Mutating a minibinder against SdhE

The target is the bacterial FAD assembly factor SdhE: MTTEAELNRLKWQCRRGMLELDLFLQNFLEGSYNKLPQKDQGLFAELLSNTDQDLYAWLTGQEEPSNEAFKRMVKLIRQQPKTIF

The starting binder has 92 residues: GEYEYYAEAQVLKRKGKPEAVRVWVPVPVKKSVKEAFKEAIRIGKKLAKKAFKEEIGDDKKIKGEFKLKYAEYDPKTNEVYVQIRKELKEDQ

Computed backbone of the complex, before any changes:
Amino acid sequence: MTTEAELNRLKWQCRRGMLELDLFLQNFLEGSYNKLPQKDQGLFAELLSNTDQDLYAWLTGQEEPSNEAFKRMVKLIRQQPKTIF
Amino acid sequence: GEYEYYAEAQVLKRKGKPEAVRVWVPVPVKKSVKEAFKEAIRIGKKLAKKAFKEEIGDDKKIKGEFKLKYAEYDPKTNEVYVQIRKELKEDQ
Repeated sequence: MTTEAELNRLKWQCRRGMLELDLFLQNFLEGSYNKLPQKDQGLFAELLSNTDQDLYAWLTGQEEPSNEAFKRMVKLIRQQPKTIF
Repeated sequence: GEYEYYAEAQVLKRKGKPEAVRVWVPVPVKKSVKEAFKEAIRIGKKLAKKAFKEEIGDDKKIKGEFKLKYAEYDPKTNEVYVQIRKELKEDQ
């Protein structure tokens, strides 16, 4: 169970200041994160330590991460259904 | 403590290399949003400098200016959120 403090920390880490990037990350946090196994929840949190440039390039499909676990996580985020624009 | 606010630092990496540190500083609005932004920036710069030292170590290339990257008022919590960011010296 994710605590309120942990959730607030993740919300902060998802706020990058770019509209498109913020939508990817915040929608995933709100809609999919809680359904992930613990290992994947940790992986998402670890993914957030990458730069905005890398995350943007990965989530828009311009580039793939070299880290295989990040590659899988990025695929999950990209495949999420969009709920709000 | 000196601060009643929660703040956390995060090292951002590009291709495994540290490139920046950012600090989240939520500050409750007491008198005005403008005063809360000033306070958050002050706290954030102080904490970002501390976090750089702790997370990356004492390296002279960590020096430089801390810049306000993002600032927003959240009416749900009545708090201002700021991100203070410092990039490593030669971001090249």

The site on SdhE spans two stretches. One is basic, with R9, W12 and Q13 on a helix and R15, R16 and G17 in a loop. The other is acidic, with helical L48, S49, D52 and D54 flanking loop residues N50 and T51. All structures and binding effects here are computed estimates, still to be tested by experiment. Each design mutates the best binder so far, the baseline.

We begin with E19F/Y70R, on binder strands 2 and 3. The starting binder cannot be placed reliably on SdhE, so the old residues have no assignable contacts. The variant's predicted affinity comes out behind the baseline's. Its placement is also uncertain, leaving no structural explanation.

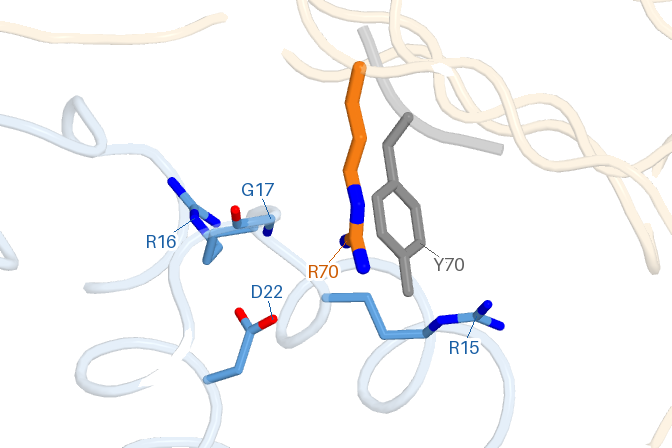
Y70R is shown with target R15, R16, G17 and D22, with the old side chain gray, the new one orange and target residues blue. Only one of the repeated predictions is pictured each time, with dashes for its possible hydrogen bonds; some don't hold up in repeat predictions, and the text doesn't count them.

Y6D/K69F changes a loop and strand 3, again at positions with unknown contacts. With these mutations, predicted affinity falls. There is still no dependable complex to interpret.

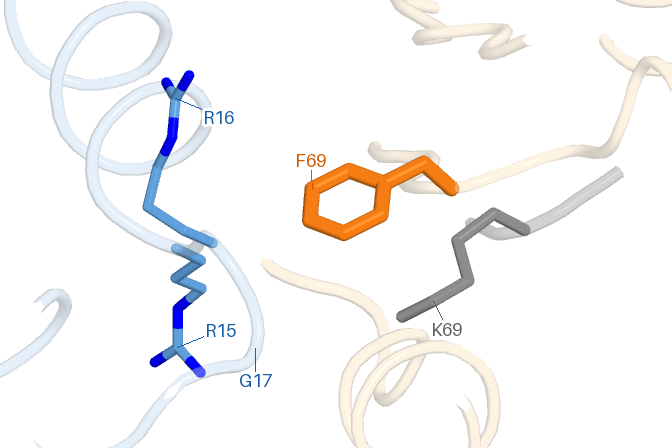
K69F is shown with target R15, R16 and G17, with the old binder laid onto the new pose.

E19Y/R22H/E72K/R85M spreads across strands 2, 3 and 4 of the same unplaced binder. The computed outcome is a less stable complex. The binding mode remains unresolved, and no single mutation can be blamed.

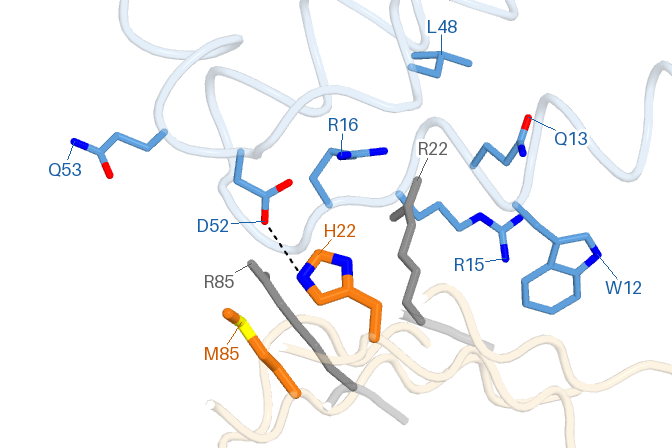
R22H and R85M are shown with target W12, Q13, R15, R16, L48, D52 and Q53.

A51K/E72D alters helix 1 and strand 3, where the old contacts are likewise undefined. Set against the baseline, its predicted affinity comes out ahead, and both mutations are kept. The binder now has a credible position, in which its K51 makes no lasting contact and its D72 grazes target R15. An acid suits that neighbor, but so light a touch hardly explains the gain.

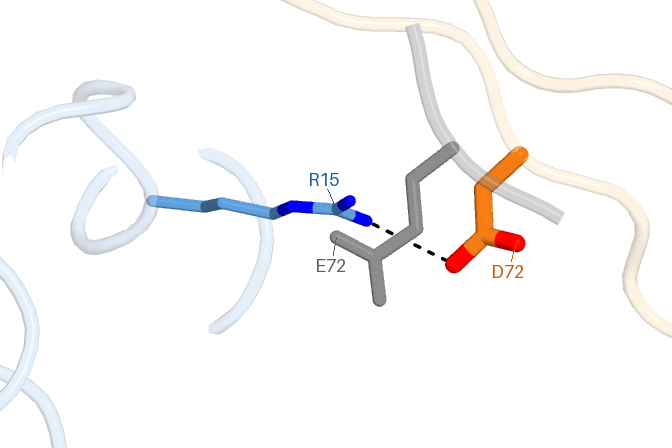
E72D is shown with target R15.

W24F/Y81V shrinks two aromatics on strands 2 and 4. Both lie against target W12, and binder W24 also meets target Q13. Modified this way, the binder rises in predicted affinity and becomes the baseline. The smaller side chains keep the same partners, while binder K15 gains a salt bridge to target D54 and binder R22 loses a hydrogen bond to the target Q13 backbone. Less bulk may let the sheet sit better around the target's tryptophan.

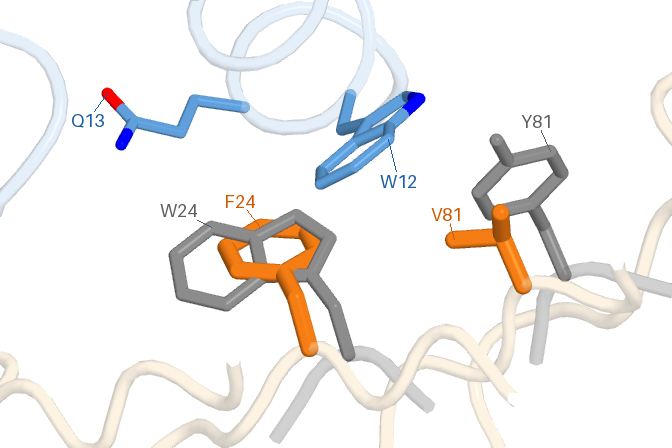
W24F and Y81V are shown with target W12 and Q13.

R85Q replaces a strand 4 arginine that pairs with target D52 but also lies near the positive target R16. The outcome is a large predicted stabilization, and the mutation is carried forward. Binder Q85 only brushes target D52, but its neighbors shift. Binder Q10 now rests on target Q13 and hydrogen-bonds to the target L48 backbone, and binder L12 meets target T51, although binder K15, R22 and Y70 give up hydrogen bonds. Relief of charge repulsion probably outweighs the lost salt bridge.

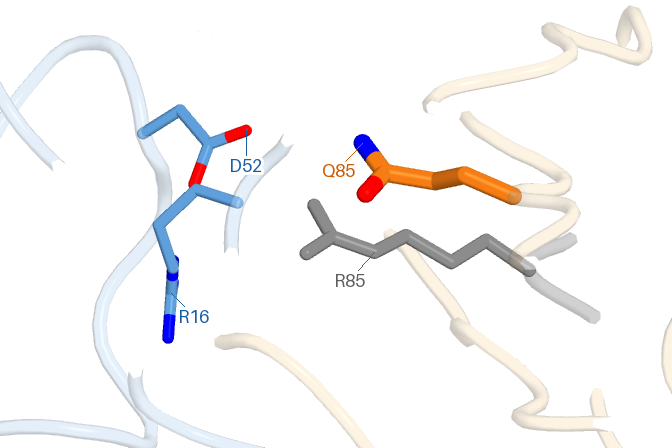
R85Q is shown with target R16 and D52.

Next is Y6L/R14K/K15N/Q83N. Binder Y6 has no stable partner, binder R14 hydrogen-bonds to target Q53 and pairs with target D54, binder K15 now only skims that aspartate, and binder Q83 bonds to the target R15 backbone. In predicted affinity the variant comes out ahead, making it the baseline. Binder K14 keeps the salt bridge, binder L6 and N15 make no lasting contact, and binder N83 grazes target W12. Binder Q10 gains packing against target W12, and binder R22 takes up bonding to the target R15 backbone. That rearrangement may help, but the mutations' separate effects are unknown.

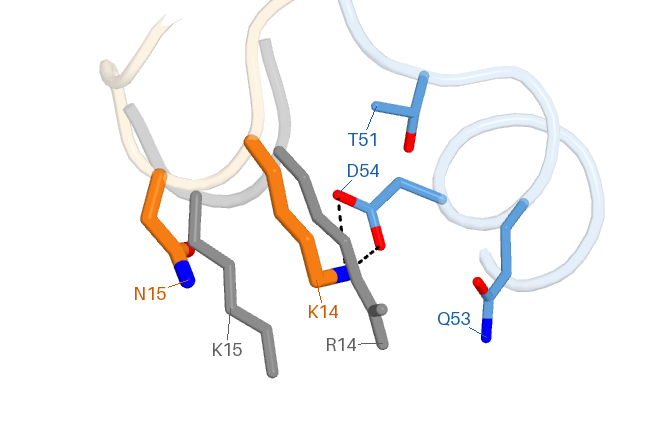
R14K and K15N are shown with target T51, Q53 and D54.

K69L/D72E changes strand 3, where binder K69 forms a salt bridge with target D52 and binder D72 now forms one with target R15. With this pair, predicted affinity falls sharply. Binder E72 keeps its bridge, but binder L69 loses touch with the target, and binder L12 comes off target N50 and T51. Losing the lysine's charge is the likelier cause, though it is not isolated.

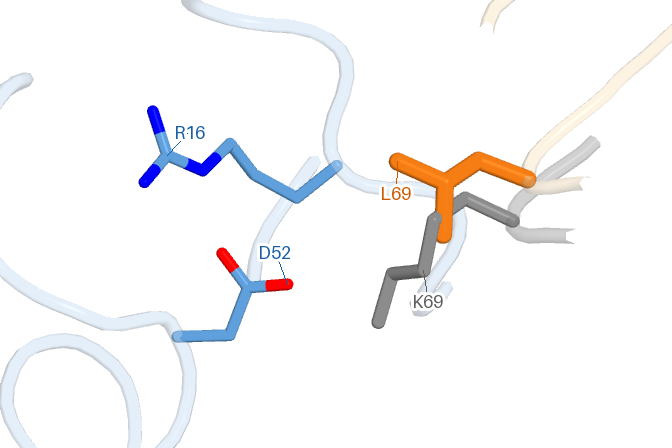
K69L is shown with target R16 and D52.

R22H replaces a strand 2 arginine that lies against target W12 and the like-charged R16, and bonds to the target backbone at Q13 and R15. The mutation leaves the complex's predicted stability about unchanged, and the baseline stands. Histidine keeps the packing without the hydrogen bonds. Shedding the arginine's repulsion may offset that loss, although binder K69 now approaches target R16.

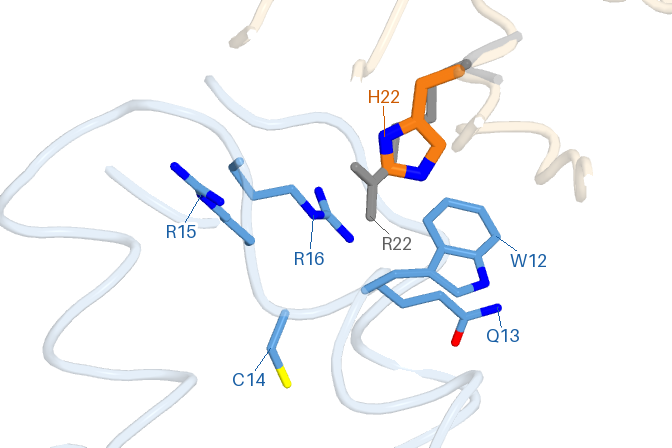
R22H is shown with target W12, Q13, C14, R15 and R16.

L12F enlarges a strand 1 leucine nestled against target S49, N50 and T51. Its predicted affinity comes out far behind the baseline's. The ring meets target R16 and S49, while binder Q10 and R22 lose their packing on target W12. Phenylalanine seems to fit this loop poorly, disturbing contacts across the site.

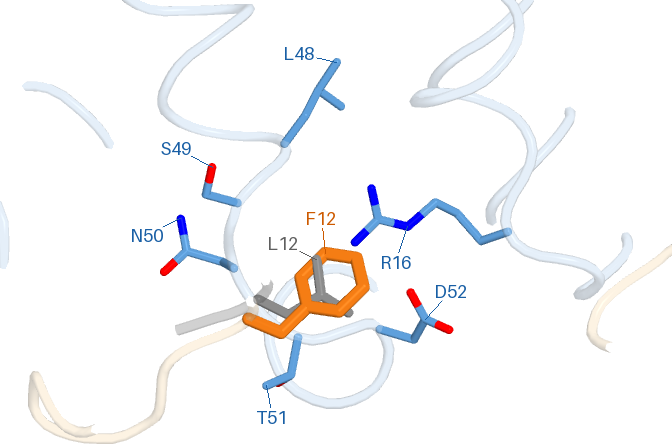
L12F is shown with target R16 and L48 through D52.

F24Y/Y70F adds a hydroxyl to the binder ring on target W12 and removes one from the ring on target R15. Through this exchange, modelled affinity falls. Both rings keep their partners, but binder E8 loses its hydrogen bond to target W12. That may contribute, though the contacts do not reveal which mutation is responsible.

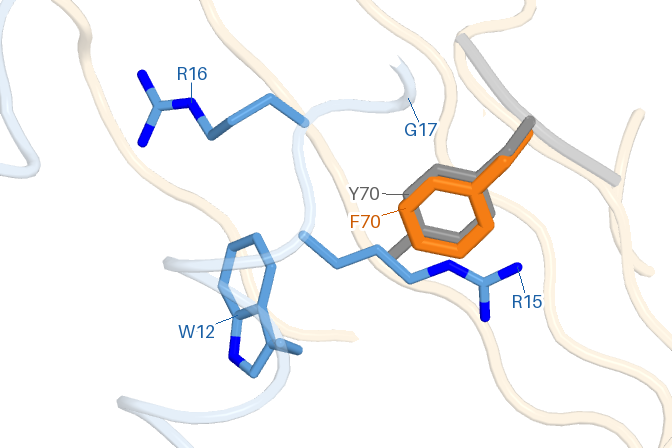
Y70F is shown with target W12, R15, R16 and G17.

E8W replaces a strand 1 glutamate that forms a salt bridge with target R9 and both touches and hydrogen-bonds to target W12. The predicted result is a destabilized complex. The new tryptophan spreads over target R9, W12 and Q13, and binder F24 and Y70 gain contacts, but binder Q10 and R22 slip off target W12. The added packing apparently cannot replace the glutamate's polar interactions.

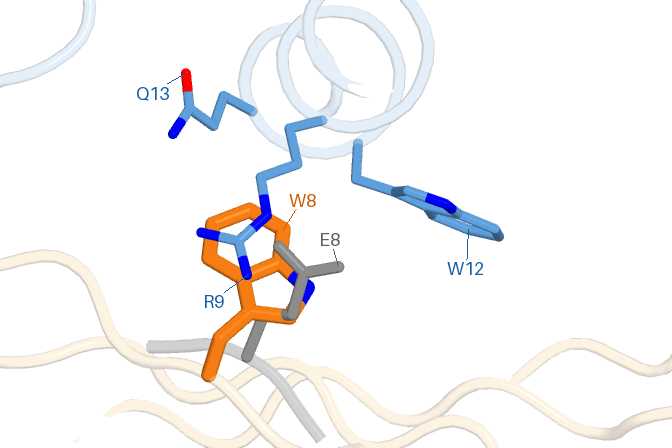
E8W is shown with target R9, W12 and Q13.

Q10L changes the strand 1 glutamine that rests on target W12 and Q13 and bonds to the target L48 backbone. Against the baseline, its computed affinity comes out far behind. Leucine touches target Q13 and S49, but its side chain cannot hydrogen-bond. Binder E8 loses its bond to target W12, and binder L12 leaves target N50 and T51. The glutamine probably aligns the strand with both halves of the site.

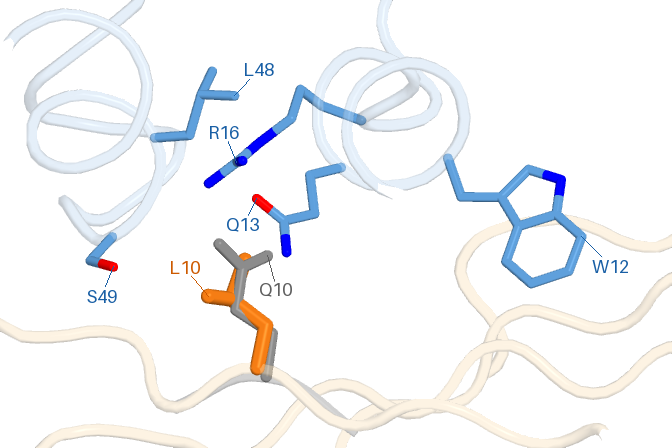
Q10L is shown with target W12, Q13, R16, L48 and S49.

Q10S/R22F changes that same glutamine and the binder arginine that bonds to the target backbone at Q13 and R15. So modified, the binder drops steeply in predicted affinity. Both new residues touch target W12, and the serine hydrogen-bonds to target Q13 while the phenylalanine leans on it. The backbone bonds are gone. Since R22H is tolerated, suspicion falls on serine's short reach, though the phenylalanine may also cost something.

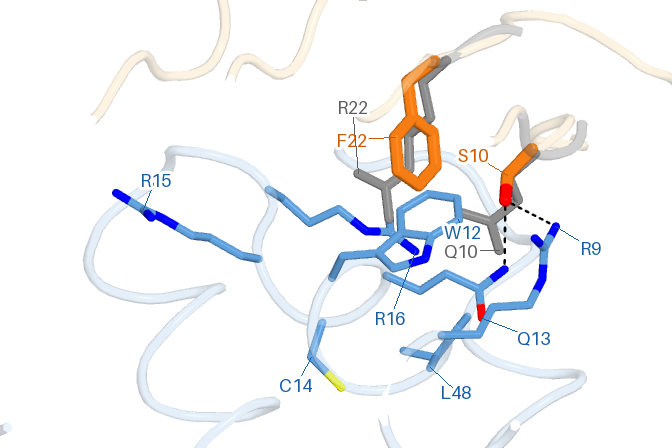
Q10S and R22F are shown with target R9, W12 through R16, and L48.

E8V/V11Y/K69T/Y70Q alters strands 1 and 3. Binder E8 and K69 pair with target R9 and D52 respectively, binder V11 grazes target S49, and binder Y70 lies against target R15. The computed outcome is a strongly destabilized complex, and the binder can no longer be placed reliably. Removing those charged partners is a plausible cause, but there are no trustworthy new contacts to check.

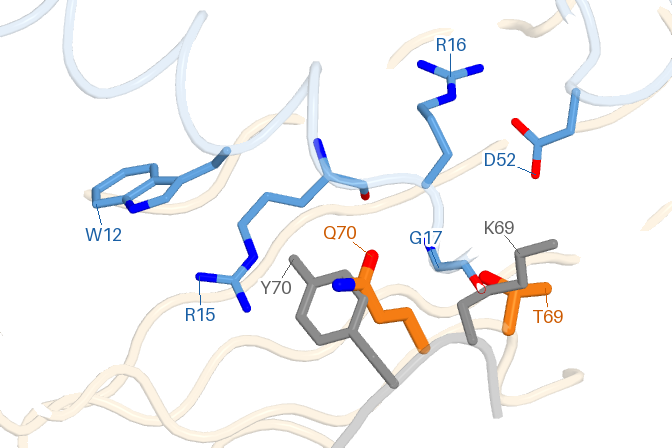
K69T and Y70Q are shown with target W12, R15, R16, G17 and D52.

N83H replaces a strand 4 asparagine that just reaches target W12. The variant's predicted affinity trails the baseline's by a wide margin. Histidine brushes target R15 instead, and binder E8 loses its hydrogen bond to target W12. The ring may be awkward here, but these small changes do not explain so large a loss.

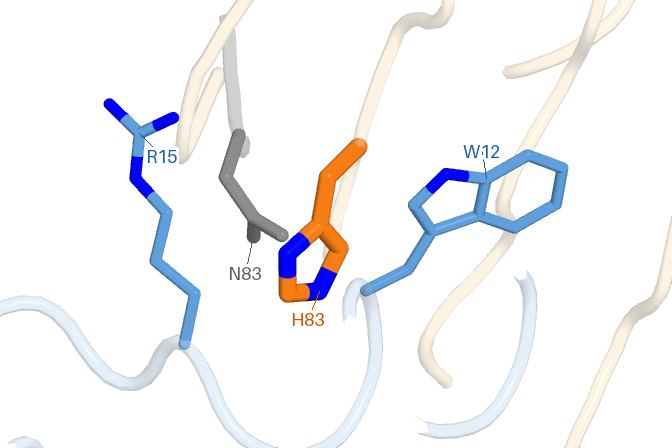
N83H is shown with target W12 and R15.

L12P/E19N changes the binder leucine on target S49, N50 and T51, along with a strand 2 glutamate that skims target T51. With these mutations, expected affinity falls a long way, and no reliable binding mode remains. Proline lacks a backbone NH and may distort strand 1, although its effect cannot be separated from that of E19N.

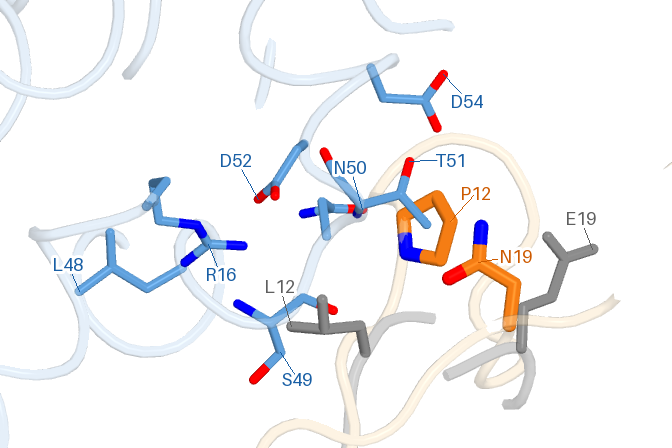
L12P and E19N are shown with target R16, L48 through D52, and D54, with the variant laid onto the earlier design's pose.

The best design overall carries Y6L/R14K/K15N/W24F/A51K/E72D/Y81V/Q83N/R85Q. It has a confidently modelled interface and is predicted to bind far better than the start.

Its sequence is: GEYEYLAEAQVLKKNGKPEAVRVFVPVPVKKSVKEAFKEAIRIGKKLAKKKFKEEIGDDKKIKGEFKLKYADYDPKTNEVVVNIQKELKEDQ

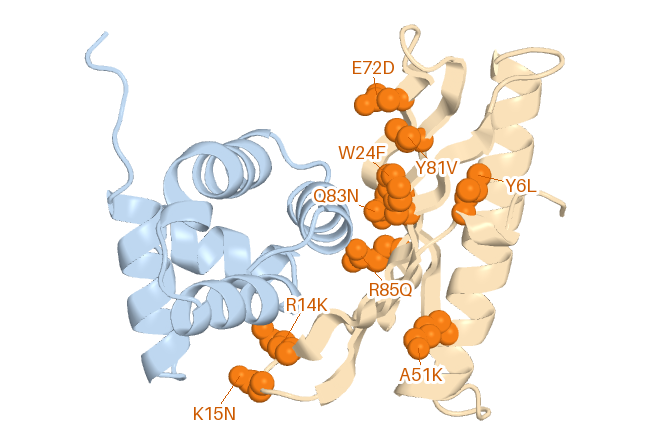
The final complex is shown with the target pale blue, the binder pale orange and side chains that differ from the start as orange spheres.

The predictions favor a binder whose first strand spans both halves of the site. Binder position 8 suits a glutamate, engaging target R9 and W12. Position 10 suits a glutamine, reaching from target W12 and Q13 to the target L48 backbone, and position 12 a leucine, fitting against target S49, N50 and T51. The binder K13 backbone also hydrogen-bonds to the target backbone at S49 and T51.

Around that strand, the favored design matches charges, with binder K14 at target D54, binder K69 at target D52 and binder D72 at target R15. Binder F24 and Y70 lay rings against target W12 and R15 respectively, and binder position 22 accepts arginine or histidine. Neutral glutamine is strongly preferred to arginine at binder position 85, near target R16. In the binder, the predictions argue against trading the polar residues at 8 and 10 for hydrophobic ones, against phenylalanine at 12 or histidine at 83, and, less certainly, against proline at 12 or losing the charge at 69.